# Shaping a nanobody against a RelE/ParE family toxin

The target is a type II toxin-antitoxin system toxin of the RelE/ParE family, from an unclassified Asticcacaulis. Its site is a mostly helical surface with a strand alongside, mixing charged, polar and hydrophobic side chains.

Target sequence, possibly one domain of the protein: MTAKLLAQARADMRQAFNFIRAENPQAADNLITAIQKSISLIETKPFIGRFDPEDNTREWSIPRWPYVIVYRVRGENIDVLRVWHTRRDRFSDN

Starting nanobody: QVQLQESGGGSVQAGGSLKLSCAASGRTSSIFSMGWFRQAPGQDREFVATINWFDDTYYADSVKGRFTISRDNAKNTGYLQMNSLKPEDTAVYYCAAGEKPGYFSVSSVDYWGQGTQVTVSS

Co-folded model of the target and the binder:
């Protein structure tokens, strides 16, 4: 399967990269590498993420990082919807 | 190790269009940024356009509004759509790729293609 990064997921990643890069450029690079590795895993094991039946989405927690990938499986395609920080980005949903 | 192969070059009259392609092969999962550079005879290689992993694009002033960079990650291929071509666009065009996700520059290029000739006749 092939994953597509939707516009909001790309914006989420850009924001996370730039936020971390201000203090630690190497950590920012490492996060992006970890996100790409998790996307590659999802492409080979699309159903590995925790299913949310209300939104028809799946969540994958990125190992050793406080970020989750929110994605949807649609036939042979995967839409990556969001890359959320587990503490910061979710505050606005309260 | 990544190999880059350009295609789509050729000759066109001024005002015409060409679309260049750059196919990446090898360990393409290490590629975060792609770009295009060009070199006219007797000149230094100059930056044309880049696209990073976030799909941010950046263009040299001389090509803004006329050239569009894009890529298809499923095909490991980058593209340069060149419209409203001018004789001064005549050059060898090189595909470039980088292993860092940030902004792309000559110093950040990790892989170069072999080049494809673009000739624009007046």
């Amino acid at each position: 399967m092939t994953a597509k990064l939707l516009a909001q997921a790309r914006a989420d990643m850009r924001q996370a990269f730039n936020f971390i890069r201000a203090e630690n450029p190497q950590a920012a690079d490492n996060l992006i590498t970890a996100i790409q590795k998790s996307i590659s895993l999802i492409e080979t094991k699309p159903f590995i993420g925790r299913f949310d039946p209300e939104d028809n989405t799946r969540e994958w927690s990125i190992p050793r990082w406080p970020y989750v990938i929110v994605y949807r499986v649609r036939g042979e395609n995967i839409d990556v919807l969001r890359v959320w920080h587990t503490r910061r980005d979710r505050f606005s949903d309260n | 190790q990544v190999q880059l192969q350009e295609s789509g070059g050729g000759s066109v009259q001024a005002g015409g269009s060409l679309k260049l392609s750059c196919a990446a092969s090898g360990r393409t999962s290490s590629i975060f940024s792609m770009g295009w550079f060009r070199q006219a005879p007797g000149q230094d290689r100059e930056f044309v356009a880049t696209i990073n992993w976030f799909d941010d694009t950046y263009y040299a002033d001389s090509v803004k509004g006329r050239f569009t960079i894009s890529r298809d990650n499923a095909k490991n291929t980058g593209y340069l759509q060149m419209n409203s071509l001018k004789p001064e666009d005549t050059a060898v065009y090189y595909c470039a790729a980088g292993e860092k996700p940030g902004y792309f520059s000559v110093s950040s290029v990790d892989y170069w293609g072999q080049g494809t000739q673009v000739t624009v006749s007046s």

Numbering runs sequentially along each chain, and CDR1, CDR2 and CDR3 are the nanobody's binding loops. Each design applies one or more swaps to the running best. Residues belong to the binder unless marked as the target's. All structures and binding effects are computed estimates that experiments would need to confirm.

## Design 1

What is the predicted verdict on Asp56 to Glu, in CDR2?

Result: Beneficial. The starting nanobody has no reliable modelled pose, whereas this design settles with Glu56 forming a salt bridge to target Arg21. Glutamate's extra carbon may help its negative charge reach the arginine in this arrangement. This becomes the running best.

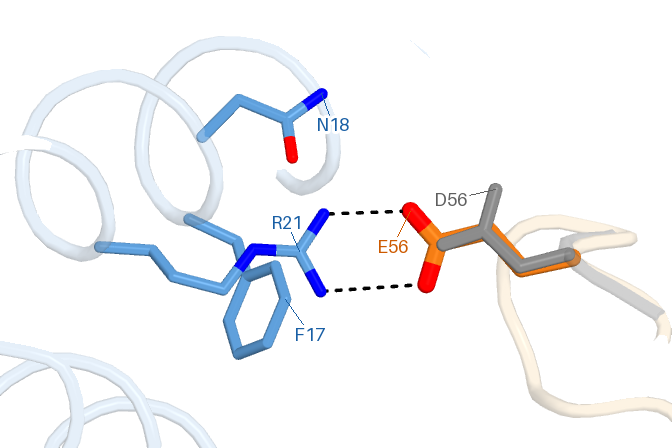
Asp56 to Glu near target Phe17, Asn18 and Arg21, with the old side chain gray, the new one orange and target residues blue. These views use one predicted model apiece and draw its polar contacts as dashes; the text follows the consensus of the predictions, so the two can differ.

## Design 2

What is the expected binding outcome of Ser29 to Lys in CDR1, Phe54 to Gln in CDR2 and Glu99 to Lys in CDR3?

Result: Probably greatly diminished binding. Beforehand, Ser29 hydrogen-bonds to target Glu43, and Glu99's backbone to target Gln36. Phe54 lies against target Met13, Arg14, Phe17 and Ile32, and its backbone bonds to that arginine. Afterward, no dependable pose emerges. The blame cannot be divided here, and all three swaps are dropped.

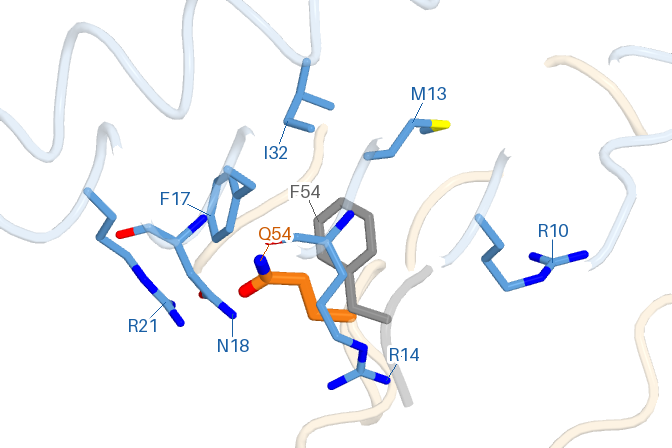
Phe54 to Gln, overlaid on the earlier pose, near target Met13, Arg14, Phe17 and Ile32.

## Design 3

Is predicted binding better after Ser30 to Thr in CDR1, or not?

Result: Better, yes. Thr30 keeps serine's backbone hydrogen bond to target Gln36 and also nestles against that residue. The added methyl group may improve the fit enough to outweigh a lost hydrogen bond between Arg27 and target Ser40. The swap is kept.

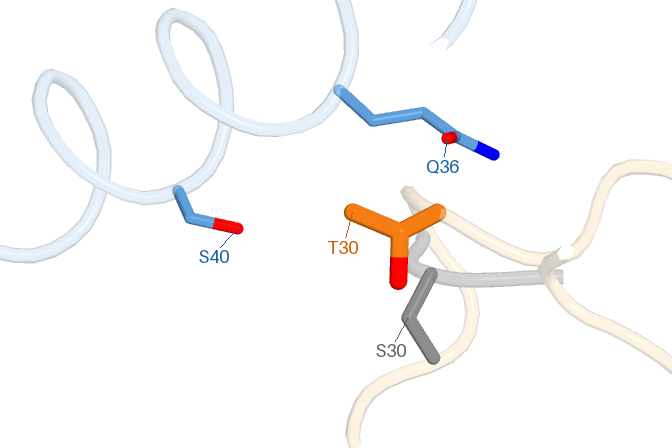
Ser30 to Thr beside target Gln36 and Ser40.

## Design 4

Is the target predicted to be bound less tightly after Trp53 to Thr in CDR2 and Tyr103 to Pro in CDR3?

Result: No, more tightly. Trp53 covers target Met13, Ile32, Ile35 and Gln36, while the smaller Thr53 rests against target Arg10. Position 103 has no lasting target contact either way.

Asp55 gains a salt bridge to target Arg10, Ser29 a hydrogen bond to target Ser40, and Pro101 contact with target Phe17. Salt bridges from Arg27 to target Glu43 and Glu56 to target Arg21 disappear, as does Phe54's backbone bond. Removing bulk may let the loops seat differently, but neither swap can be credited alone. Both carry forward.

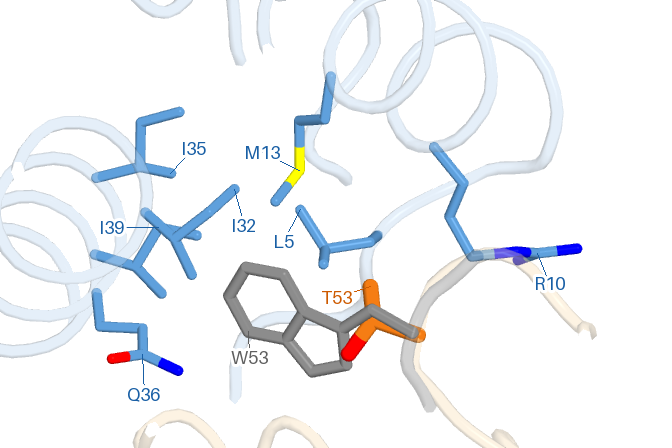
Trp53 to Thr near target Arg10, Met13, Ile32, Ile35 and Gln36.

## Design 5

Is Glu99 to Arg, in CDR3, predicted to improve on the running best?

Result: No, a large step backward. The backbone bond to target Gln36 survives the charge reversal. The Arg27 and Glu56 salt bridges return and Asn73 meets target Arg10, but Thr53 and Asp55 lose that arginine and Ser29 loses target Ser40. Glutamate may help position the loops indirectly, and it stays.

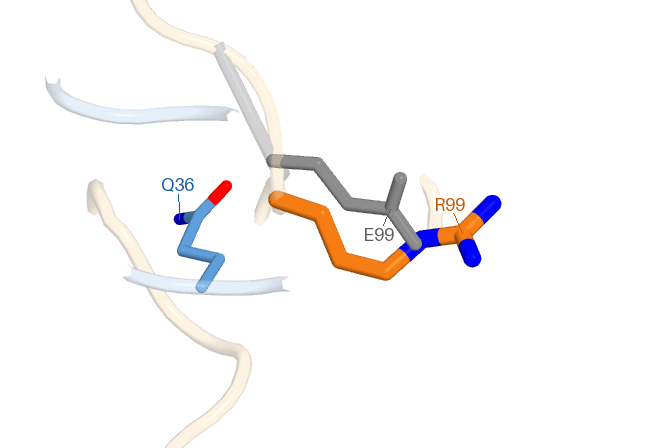
Glu99 to Arg beside target Gln36.

## Design 6

What is the predicted verdict on Ser105 to Thr, in CDR3?

Result: Neutral. Neither side chain makes sustained contact with the target, which probably explains why an added methyl matters little. Ser29's bond to target Ser40 lapses at no evident cost. The running best is unchanged.

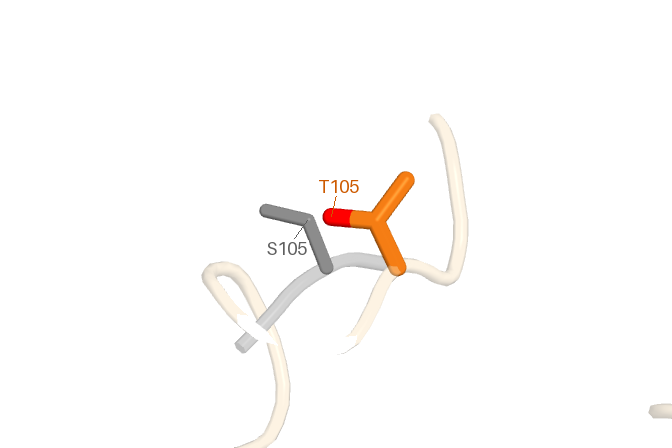
Ser105 to Thr, with no target residue near enough to draw.

## Design 7

What is the expected binding outcome of Pro101 to Arg, in CDR3?

Result: Probably much weaker binding. Proline fits against target Phe17, Asp29 and Ile32. Arginine keeps the first and forms a salt bridge with the second, but loses the third. Thr53 gains contact with target Met13, and Phe54 regains its backbone bond. Proline's compact, rigid ring seems worth more than these additions, and it is retained.

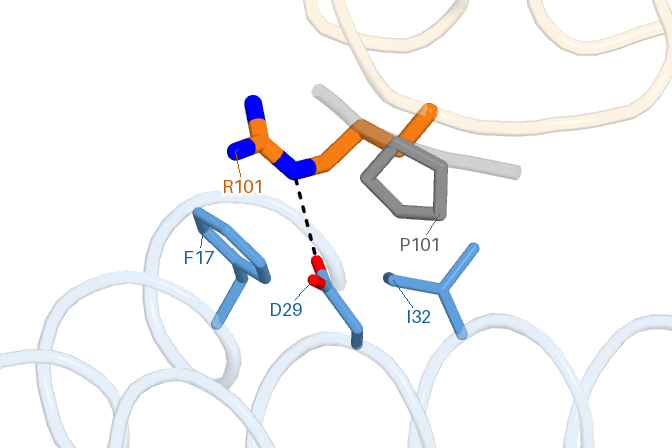
Pro101 to Arg near target Phe17, Asp29 and Ile32.

## Design 8

Is predicted binding better after Asp55 to Leu in CDR2, or not?

Result: Not better; far worse. Uncharged leucine cannot replace the salt bridge to target Arg10 and finds no stable partner. Although Asn73 now touches that arginine, Ser29 loses target Ser40 and Pro101 loses target Phe17. The charge pair may anchor the wider interface, and Asp55 stays.

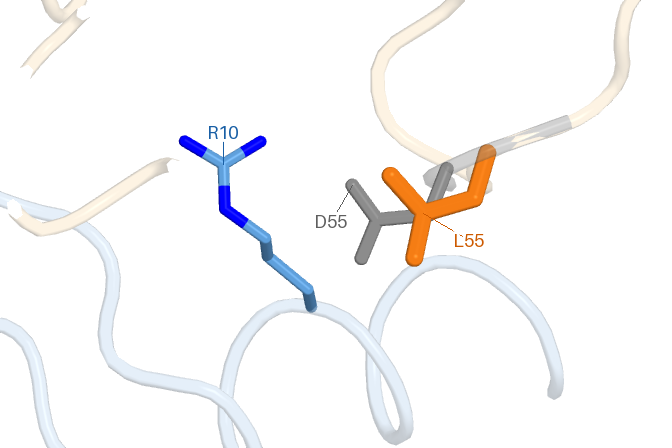
Asp55 to Leu beside target Arg10.

## Design 9

Is the target predicted to be bound less tightly after Ser29 to Gly, in CDR1?

Result: Yes, less tightly. Serine hydrogen-bonds to target Ser40 and Glu43, whereas glycine only grazes target Gln36. Losing the hydroxyl, and perhaps loosening the loop, plausibly explains the decline. The swap is discarded.

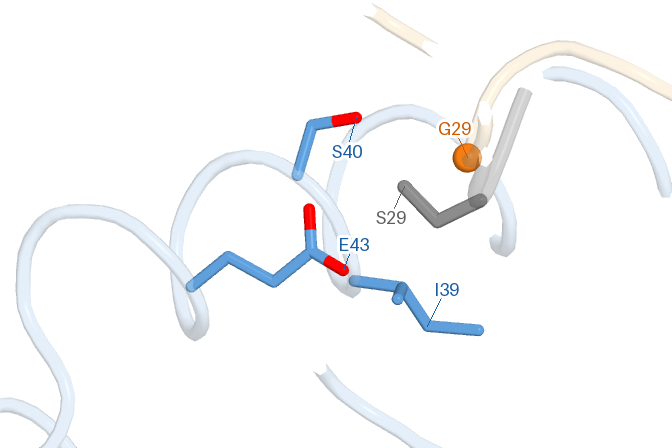
Ser29 to Gly near target Ile39, Ser40 and Glu43.

## Design 10

Would you expect Phe32 to Leu, in CDR1, to improve on the running best?

Result: No, a major predicted setback. Phe32 presses against target Ile32, and with leucine the complex has no credible pose. Both side chains are hydrophobic, so the ring's size and flat shape may be what counts. Phe32 remains.

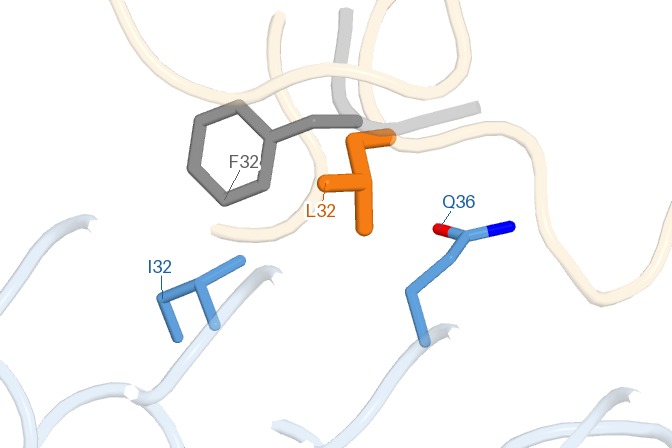
Phe32 to Leu near target Ile32 and Gln36.

## Design 11

What is the predicted verdict on Ile31 to Leu and Phe32 to Tyr in CDR1, with Glu99 to Asp in CDR3?

Result: Strongly detrimental. Position 31 loses its faint contact with target Gln36. Tyr32 still meets target Ile32, and Asp99 keeps the backbone bond to target Gln36, but the pose shifts.

Thr53 and Asp55 lose target Arg10, and Ser29 loses target Ser40. Regaining Arg27's salt bridge, Thr30's packing and Phe54's backbone bond does not compensate. Conservative swaps can apparently add up to a poorer fit, though no single culprit is identifiable. None is kept.

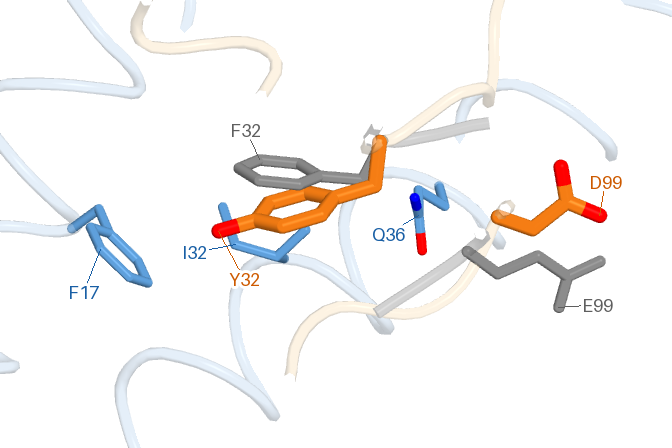
Phe32 to Tyr and Glu99 to Asp near target Phe17, Ile32 and Gln36.

## Design 12

What is the expected binding outcome of Met34 to Thr in CDR1, Thr57 to Ile in CDR2 and Ser105 to Thr in CDR3?

Result: Probably improved binding. None of these positions holds a persistent target contact before or after, and Pro101 loses its contact with target Asp29, so the contacts do not explain the gain. Since Thr105 alone is neutral, the other swaps may contribute, perhaps by supporting the loops. All three enter the running best.

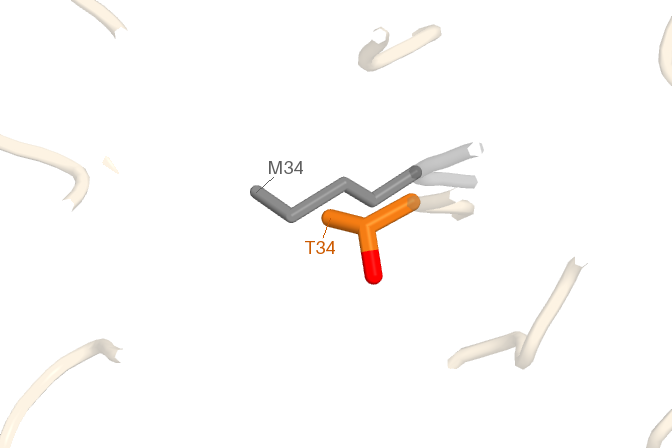
Met34 to Thr, with no target residue within drawing range.

## Design 13

Is predicted binding better after Phe32 to Met in CDR1, or not?

Result: No, it is much worse. Methionine reaches target Met13 and Gln36 as well as target Ile32, yet Thr53 loses target Arg10 and Phe54 loses target Ile32. A flexible chain may brace the neighboring loop less well than the ring does. The swap is dropped.

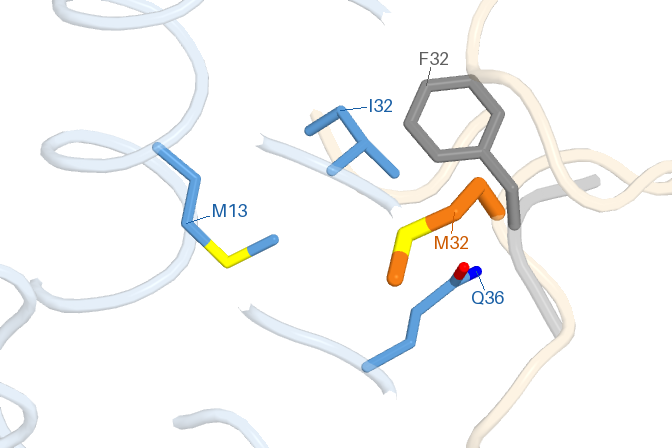
Phe32 to Met near target Met13, Ile32 and Gln36.

## Design 14

Is the target predicted to be bound less tightly after Thr53 to Asp and Asp55 to Glu, both in CDR2?

Result: Yes, far less tightly. The original pair meets target Arg10 through packing and a salt bridge, while the new pair yields no reliable pose. More negative charge might seem to suit arginine, but crowded acids or altered reach could spoil the fit. Neither swap is adopted.

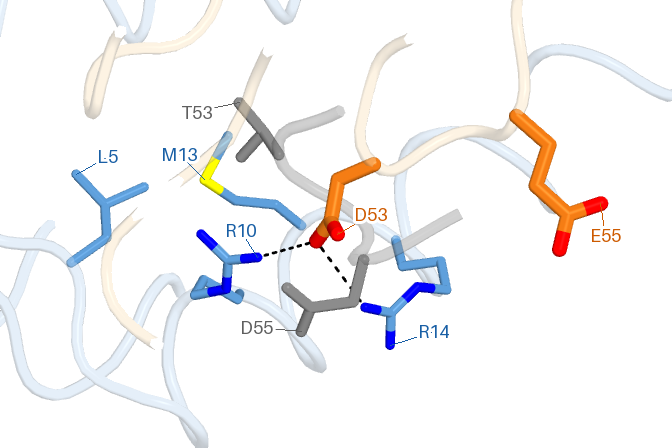
Thr53 to Asp and Asp55 to Glu near target Leu5, Arg10, Met13 and Arg14.

## Design 15

Are Thr30 to Ile in CDR1, Glu56 to Asp in CDR2 and Ser108 to Thr in CDR3 predicted to improve on the running best?

Result: No, the designs are roughly equal. Ile30 preserves the backbone bond to target Gln36. Glu56 by now packs against target Arg14 and forms a salt bridge with it; aspartate keeps just the bridge. Position 108 has no regular contact either way. Preserving both polar links may explain the tie, and the running best stands.

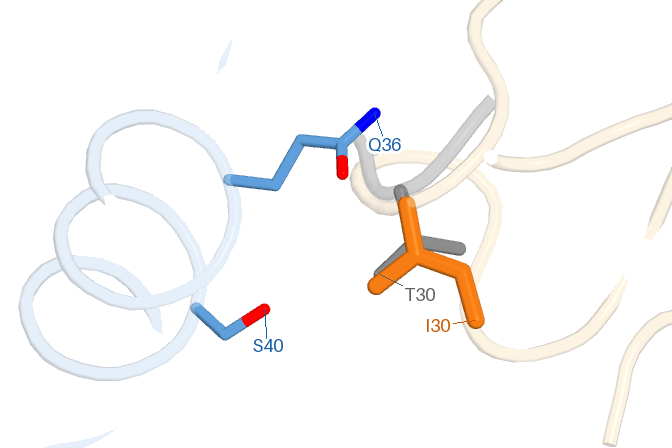
Thr30 to Ile beside target Gln36 and Ser40.

## Design 16

What is the predicted verdict on Thr53 to Ser and Phe54 to Asn, both in CDR2?

Result: Highly detrimental. No convincing pose remains. Serine lacks a methyl that may help Thr53 fit against target Arg10, and small, polar asparagine seems ill suited to Phe54's largely hydrophobic patch. Their effects cannot be separated, and both are discarded.

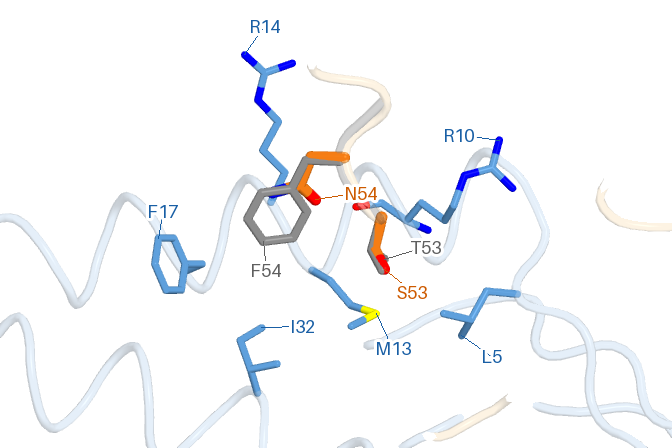
Thr53 to Ser and Phe54 to Asn, overlaid on the earlier pose, near target Arg10, Met13, Arg14, Phe17 and Ile32.

## Design 17

What is the expected binding outcome of Phe32 to Arg, in CDR1?

Result: Probably severely diminished binding. The ring's contact with target Ile32 gives way to an uncertain pose. A long, charged chain presumably supplies neither the shape nor the nonpolar surface needed there. Phe32 stays.

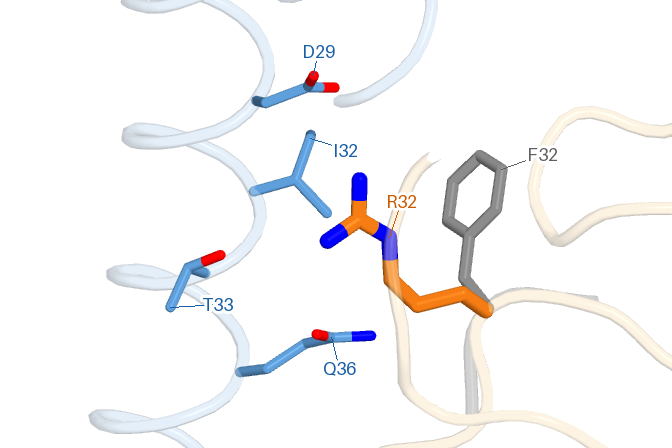
Phe32 to Arg near target Asp29, Ile32, Thr33 and Gln36.

## Design 18

Is predicted binding better after Asp55 to Gln in CDR2, or not?

Result: No, it is far worse. Glutamine touches target Arg10 but cannot form a salt bridge. Thr53 loses that arginine too, and Ser29 loses target Glu43. Pro101 regains target Asp29, and framework Arg71 no longer sits near the like charge of target Arg10, but neither change rescues the design. As with leucine, the missing negative charge is the likely problem, and Asp55 remains.

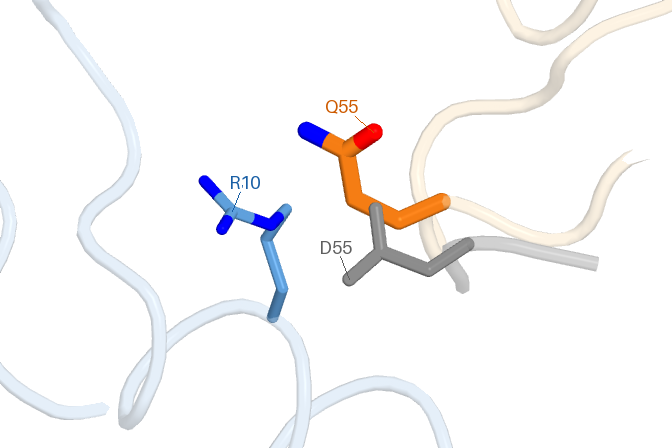
Asp55 to Gln beside target Arg10.

## Design 19

Is the target predicted to be bound less tightly after Phe54 to Gln alone, in CDR2?

Result: Yes, much less tightly. Without the ring against target Met13, Arg14, Phe17 and Ile32, no trustworthy pose forms. This isolates a swap from Design 2 and suggests that the patch needs a broad hydrophobic partner. The swap is not kept.

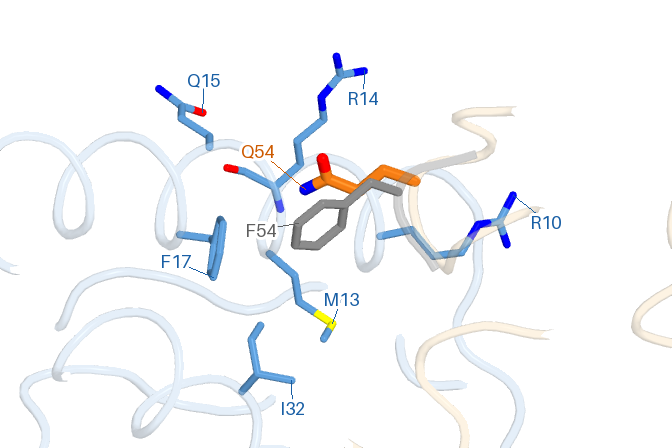
Phe54 to Gln, overlaid on the earlier pose, near target Met13, Arg14, Phe17 and Ile32.

## What this target wants

The best overall is Design 12, with a confidently modelled interface and far better predicted binding than the start. It carries Ser30 to Thr, Met34 to Thr, Trp53 to Thr, Asp56 to Glu, Thr57 to Ile, Tyr103 to Pro and Ser105 to Thr.

Final sequence: QVQLQESGGGSVQAGGSLKLSCAASGRTSTIFSTGWFRQAPGQDREFVATINTFDEIYYADSVKGRFTISRDNAKNTGYLQMNSLKPEDTAVYYCAAGEKPGPFTVSSVDYWGQGTQVTVSS

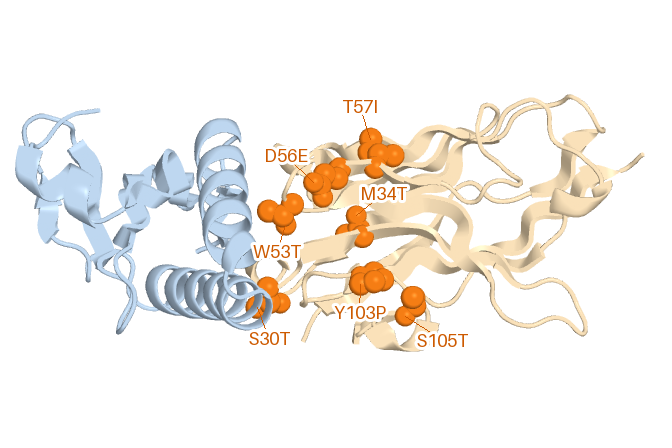
The final complex, with the target pale blue, the binder pale orange and side chains that differ from the start as orange spheres.

The predictions favor a hydrophobic center: Phe54 against target Met13, Arg14, Phe17 and Ile32, supported by Phe32 on target Ile32 and compact Pro101 on target Phe17 and Ile32. Beside it, they favor small Thr53 and negative Asp55 at target Arg10, and an acid at position 56 for target Arg14.

They also favor Ser29's hydroxyl for target Glu43, and backbone bonds from Thr30 and Glu99 to target Gln36. Framework Asn73 and Asn76 hydrogen-bond to target Lys4, though neither is tested by a swap.

The predictions argue against replacing either phenylalanine, removing Asp55's charge, trimming Ser29 to glycine, or placing arginine at 99 or 101. New contacts are a poor trade when they come with a disturbed hydrophobic center or a lost hold on target Arg10.